Antibody variants against an Actinomycetaceae nucleotidyltransferase

The target is a predicted nucleotidyltransferase from Actinomycetaceae, or possibly one domain of it: MPASLSCVLVGIAAEKIPSLEQLQAAEEDIRDAIKNHKGTGQFWVFGSVARGEATSSSDYDLLVEFLPGASYFNLTALEIQLSEMLGHRVDVMSSKSEGYAADHARSQAVSVDHDRSF

The starting antibody Fv, with heavy and light chains each numbered sequentially, is: VH: EVQLVQSGAEVKKPGASVKVSCKASGYTFTQSPIHWVRQAPGQGLEWIGGIITEYGITKYRQKFQGRVTMTADTSTSTVYMELSSLRSEDTAVYYCARAMEQSDSSGIARFADVWGQGTLVTVSS VL: DVQVTQSPSSLSASVGDRVTITCRSSQSVLDSDGLSSLSWYLHKPGKAPQLLIYEISNRASGVPDRFSGSGSGTDFTLTISSLQPEDFATYYCMQRRRFTLTFGQGTKVEIK

The two are predicted to dock like this:
């Protein structure tokens, strides 16, 4: 992709949109936050960011791998911390959750490293 | 027995601040978040925000952002809610409530299952 | 933002009546990952709110059998099968989505 098309748009540079690029730049900080909240450090992206359809009002949707014994309490604390870090709302789902919503999220999940699927 | 005991009623003037305490007993304080909810005269219940006591991490309803601060003191098992720049509309009974959490594998949880007795805050000139 | 709307705002009923209160949310309640739930509370003047129903249909400890909850998606119902004198109160539904709580505006149940 041409750098002039993807990086700088004259007169539009002030607006921030959730992106894989921001997640990649913050990857180490995100993994550390996950580890501080009973996670393994592993995470994946799903939703509008993963589909390349994000807008300025979009959330980050992350699947996170939690250690045994983690609770909803650890998940919600992580959400709040990552939202402050990234400047956008972050919704966290456990990668090991059961049910239709979790199965759907896993089917579209991508890694920030190499655009790999879950 | 699980209990949340709040500080007593307050009378304040517009522009002042109020700090309400909520002391928890009968459970491990750091295992459950504390939420704050108020009811103004003739109005319904309104969520103000909450604190995840283990980490001291807070989330506030947008309309209170910038005027409310919640803190937790694990040594006394006490949460504080401070509301600044008080207006007459802030006259209400303020409640603290415990969020009960189940393991992530169960998905079953009771939220706001135990409530404090309420603290009346009156804002008048 | 989640919006939760109750109906009716108030009602008058007699002891022994069947009472139904509805709650509609602008965001679907999903049970599969525990990230959303719907609960019902009873609130009497001068007392703290009391949890009646959690996770749509489960009665809290000590809550009589006459109270039941049902619903799915965006539409939920609290039913009192035979109203008792102690049931005259204001009832609230509440949706929790992640760490955020949203209350309905309340339904006042008054003696006829």

Every structure and every change in binding described here comes from computation, and none has been measured.

Introduce light p.Leu101Ala and what you get is a predicted decline in binding. Light Leu101, in CDR-L3, has no consistent contact with the target, and the alanine candidate cannot be placed reliably, so contacts do not explain the result. The leucine may support its loop or the pairing of the two chains. The starting design remains the parent sequence, the one on which the next swap is made.

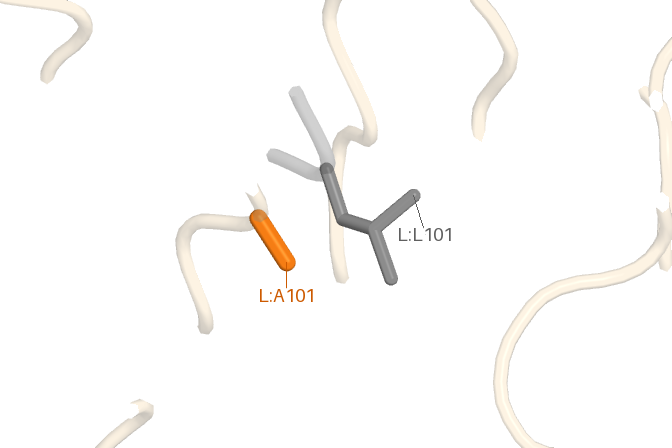
Light p.Leu101Ala, with the old side chain in gray and the new in orange; target residues, blue in other close-ups, are too distant to appear. The close-ups each come from a single predicted structure, whose polar contacts are dashed; some don't hold up in repeat predictions, and the text doesn't count them.

For heavy p.Ile52Met, the computed verdict is that binding is destabilized. In the parent sequence, this CDR-H2 isoleucine rests against Thr76 and Ala77 on a target helix. Methionine is also hydrophobic, but it is longer and more flexible and may fit that surface less snugly. Without a trustworthy model of the new complex, this remains a guess. The swap is dropped.

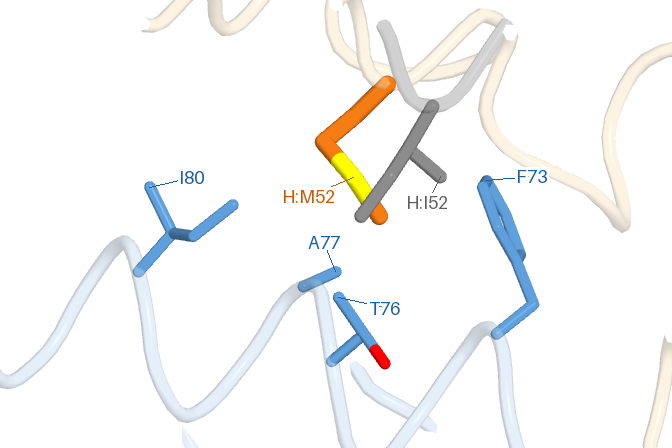
Heavy p.Ile52Met beside target Phe73, Thr76, Ala77 and Ile80.

Following heavy p.Ile57Val, the target is expected to be bound better than by the parent sequence. The isoleucine, also in CDR-H2, meets target Ala77 and Ile80, whereas valine meets target Ile80 and Gln81. Valine keeps the branched shape with one carbon fewer, which may let the loop settle more comfortably along the helix. The gain comes even though heavy Glu101 loses a hydrogen bond to target Ser71. This candidate becomes the parent sequence.

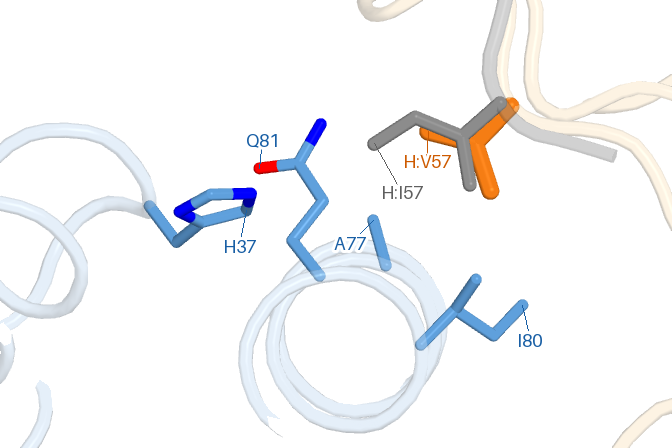
Heavy p.Ile57Val with target His37, Ala77, Ile80 and Gln81.

On this prediction, light p.Leu35Arg would make binding weaker. The CDR-L1 leucine lies against target Tyr72, while arginine finds no lasting partner. The backbone hydrogen bond from light Arg98 to that tyrosine also goes, as does the contact between heavy Phe111 and target Phe73. Heavy Glu101 regains its bond to target Ser71, and light Arg98 now touches target Arg89, but these apparently cannot repay the loss of cover over two aromatic rings. Leucine stays.

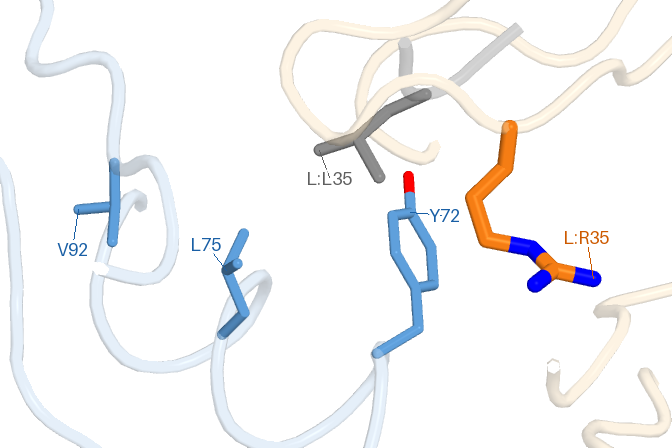
Light p.Leu35Arg near target Tyr72, Leu75 and Val92.

With heavy p.Val57Trp + p.Ser103Trp, the antibody is predicted to hold the target far more loosely. Beforehand, heavy Val57 sits against target Ile80 and Gln81, and heavy Ser103, in CDR-H3, just grazes target Ala70. The candidate yields no dependable arrangement of the complex. Two bulky rings could plausibly crowd the interface, but the blame cannot be assigned to either alone. Neither is kept.

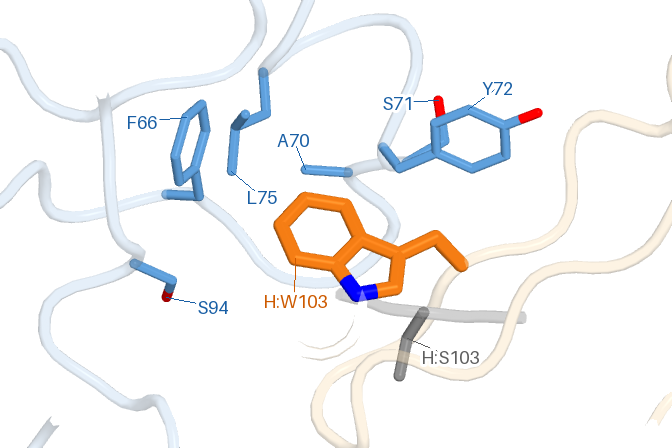
Heavy p.Ser103Trp among target Phe66, Ala70, Ser71, Tyr72, Leu75 and Ser94.

Light p.Phe99Thr is classed by the prediction as strongly affinity-reducing. This CDR-L3 phenylalanine leans on target Thr76, and its backbone hydrogen-bonds to target Tyr72. Threonine could in principle keep a backbone bond, but it cannot fill the space of an aromatic ring, so lost packing or loop support is a likely cause. How the candidate would sit on the target is uncertain, and the parent sequence stands.

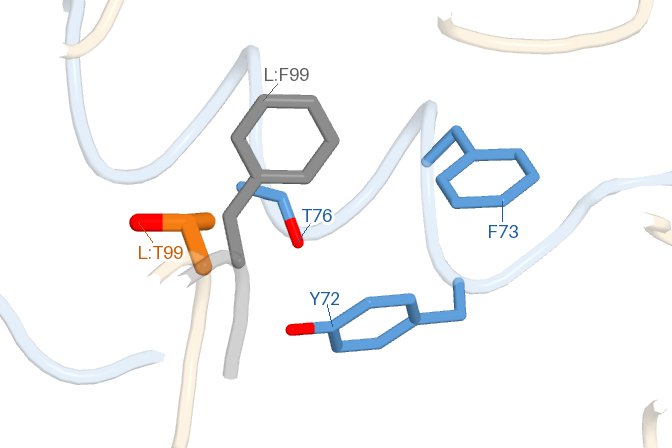
Light p.Phe99Thr, overlaid on the parent sequence's pose, with target Tyr72, Phe73 and Thr76.

Introduce heavy p.Arg110Ile and the result is a predicted improvement in binding. The CDR-H3 arginine makes no sustained contact, whereas isoleucine nestles against target Tyr72 and Phe73. Heavy Ile108 also reaches that tyrosine, although heavy Phe111 lets go of the phenylalanine. A compact hydrophobic side chain probably suits this aromatic pair better than a long, charged one that prefers water. The swap joins heavy Val57 in the parent sequence.

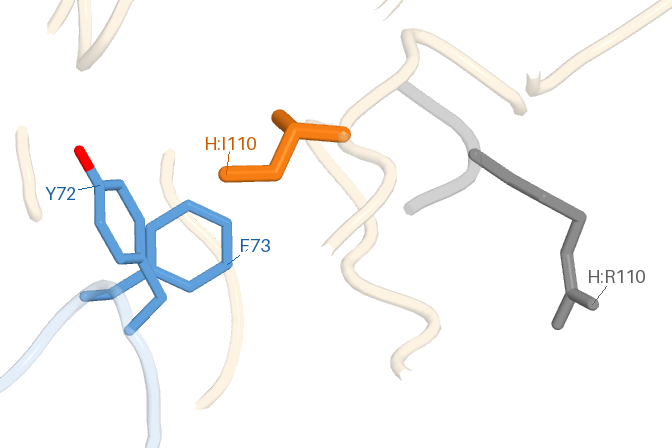
Heavy p.Arg110Ile with target Tyr72 and Phe73, the earlier antibody overlaid on the new pose.

The computed verdict on light p.Arg98Gly is roughly neutral for binding. This CDR-L3 arginine forms salt bridges with target Glu79 and Asp91, while glycine only brushes target Tyr72. Salt bridges can look more valuable than they are, because charged groups must shed water to form them. Here the arginine also lies near the positive charge of target Arg89, so attraction and repulsion may partly cancel. The parent sequence keeps its arginine.

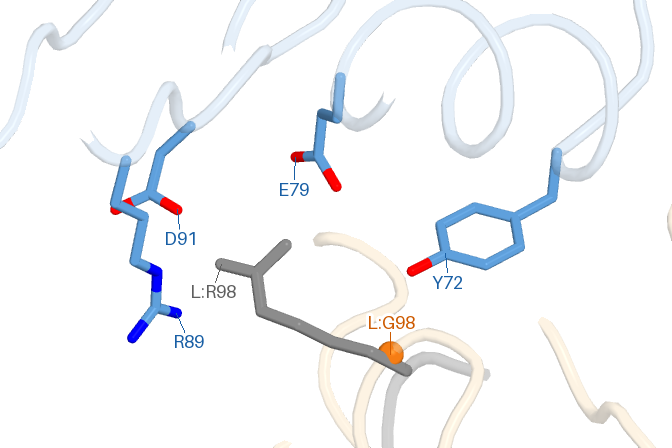
Light p.Arg98Gly with target Tyr72, Glu79, Arg89 and Asp91.

Following heavy p.Ile52Phe + p.Met100Val, the target is expected to be bound about as well as before. Heavy Phe52 keeps the contacts with target Thr76 and Ala77 and adds target Phe73 and Ile80. Heavy position 100, in CDR-H3, only skims target Phe73 with either side chain. Heavy Lys59 and light Phe99 gain contact with target Ile80, and heavy Tyr55 trades target Ala77 for Asn36. However, heavy Glu54 and Tyr55 both lose hydrogen bonds to target Asn74. Gains in packing may offset those losses, though the separate effects of the swaps are unknown. The pair is not carried forward.

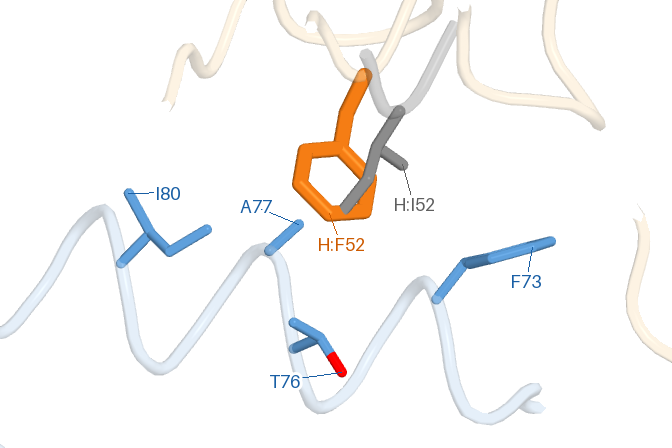
Heavy p.Ile52Phe with target Phe73, Thr76, Ala77 and Ile80.

On this prediction, heavy p.Tyr55Phe would weaken binding. The CDR-H2 ring still lies against target His37 and Ala77, but without its hydroxyl it cannot hydrogen-bond to target Asn74. The neighbouring heavy Glu54 loses its bond to the same asparagine. Since the ring's contacts survive, this small polar network seems to be what is missed. Tyrosine is retained.

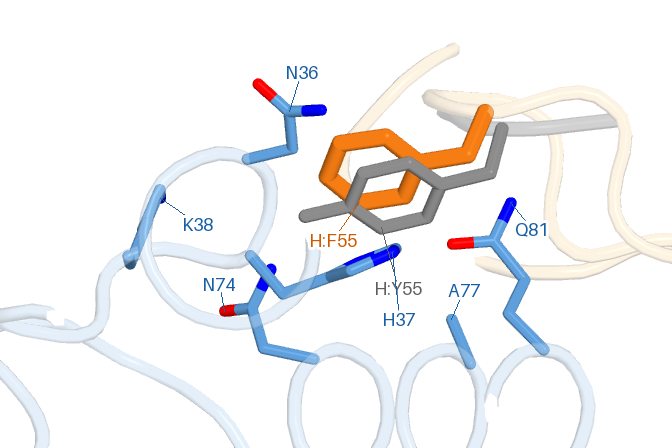
Heavy p.Tyr55Phe with target residues including His37, Asn74 and Ala77.

As for heavy p.Met100Val + light p.Arg96Gln, this candidate is predicted to bind more tightly. Light Arg96, in CDR-L3, hardly reaches target Tyr72, whereas glutamine both rests against it and hydrogen-bonds to it. Heavy position 100 again stays at the fringe of target Phe73. Light Phe99 gains a backbone bond to target Tyr72 and heavy Lys59 meets target Ile80, while heavy Ile108 leaves the tyrosine. The shorter, neutral amide offers the more visible explanation, but neither swap is tested alone, so the credit belongs to the pair. Both enter the parent sequence.

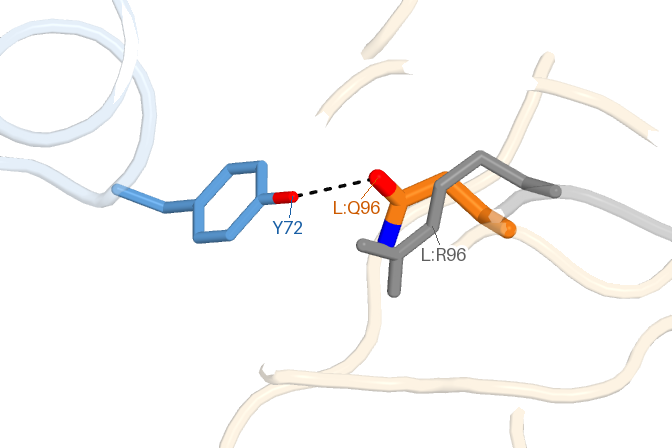
Light p.Arg96Gln beside target Tyr72.

Light p.Asp33Tyr is classed as about affinity-neutral in the prediction. Aspartate and tyrosine both touch target Met93 from this CDR-L1 position. That such different side chains fare alike suggests a tolerant spot, where a larger ring finds nothing more to hold. Aspartate stays.

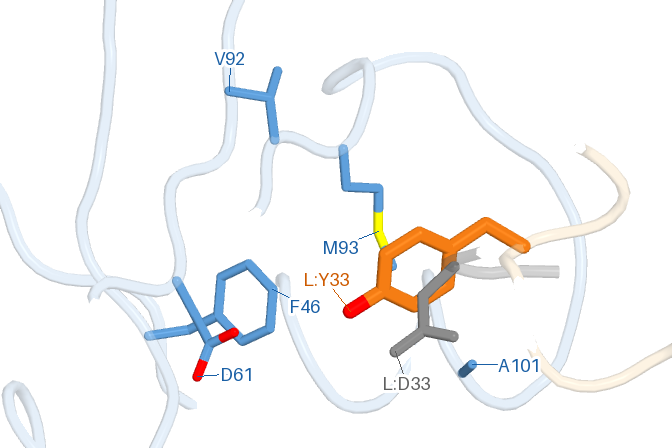
Light p.Asp33Tyr with target Phe46, Asp61, Val92, Met93 and Ala101.

Introduce heavy p.Ile52Leu and modelled binding declines. Leucine keeps target Thr76 and Ala77 within reach and adds target Phe73. However, light Phe99 loses its own contact with that phenylalanine, and heavy Glu54 loses its hydrogen bond to target Asn74. Leucine and isoleucine are the same size but branch at different carbons, so shape probably matters here through its effect on neighbours. The swap is set aside.

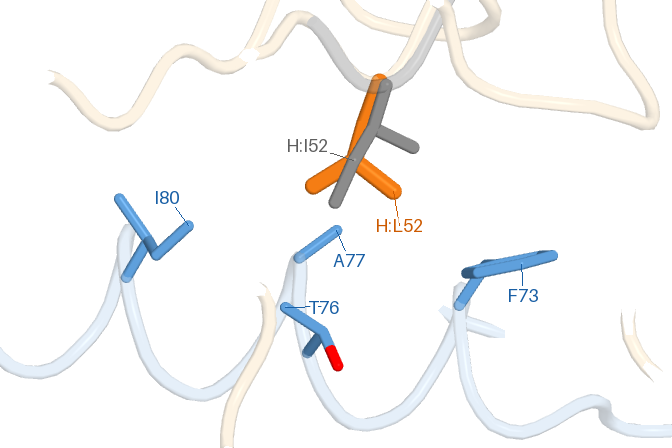
Heavy p.Ile52Leu with target Phe73, Thr76, Ala77 and Ile80.

For heavy p.Ala99Asn, the computed verdict is little change in binding. Both side chains contact target Phe73 from the base of CDR-H3. Light Gln96 loses its hydrogen bond and packing with target Tyr72, and light Arg98 shifts its packing from target Asp91 to Arg89. The contacts do not explain why this costs so little, which cautions against crediting too much to the glutamine's bond. The parent sequence is unchanged.

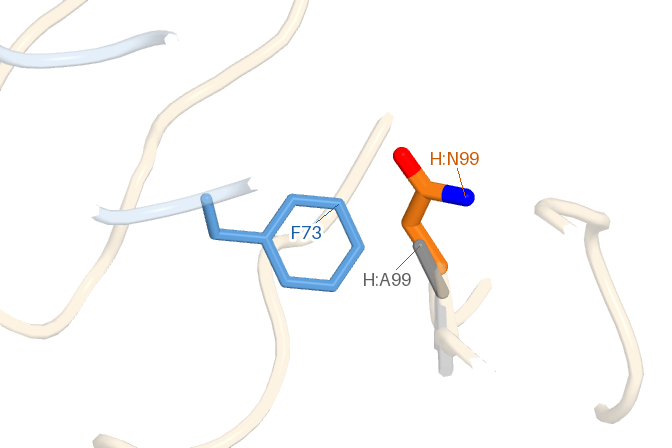
Heavy p.Ala99Asn beside target Phe73.

The best design overall carries heavy p.Ile57Val + heavy p.Met100Val + heavy p.Arg110Ile + light p.Arg96Gln. It is predicted to bind far better than the start, and its interface is modelled with confidence. Its sequence is: VH: EVQLVQSGAEVKKPGASVKVSCKASGYTFTQSPIHWVRQAPGQGLEWIGGIITEYGVTKYRQKFQGRVTMTADTSTSTVYMELSSLRSEDTAVYYCARAVEQSDSSGIAIFADVWGQGTLVTVSS VL: DVQVTQSPSSLSASVGDRVTITCRSSQSVLDSDGLSSLSWYLHKPGKAPQLLIYEISNRASGVPDRFSGSGSGTDFTLTISSLQPEDFATYYCMQQRRFTLTFGQGTKVEIK

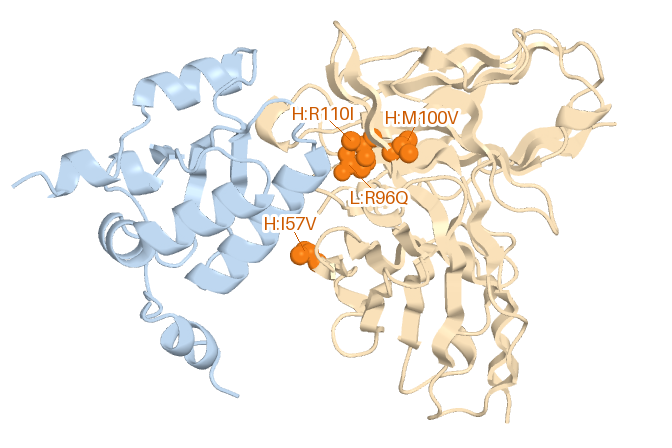
The whole final complex, with the target in pale blue, the antibody in pale orange and the side chains that differ from the start as orange spheres.

The predictions favor a binder that surrounds target Tyr72 and Phe73 with mostly hydrophobic side chains: isoleucine at heavy 110, leucine at light 35 and phenylalanine at light 99. Glutamine at light 96, favored together with valine at heavy 100, gives the tyrosine a polar partner. Along the target helix from Thr76 to Gln81, they favor compact, branched residues, with isoleucine at heavy 52 and valine at heavy 57. Tyrosine at heavy 55 supplies a hydroxyl for target Asn74, and leucine at light 101 is worth keeping despite its lack of direct contact.

They disfavor arginine at light 35 or heavy 110, methionine or leucine at heavy 52, threonine at light 99, and paired tryptophans at heavy 57 and 103. Light 33, light 98 and heavy 99 each tolerate the one swap tried. Overall, predicted binding appears to depend more on close-fitting cover of the target's aromatic pair and helix, with the bonds to its Asn74 intact, than on added bulk or salt bridges.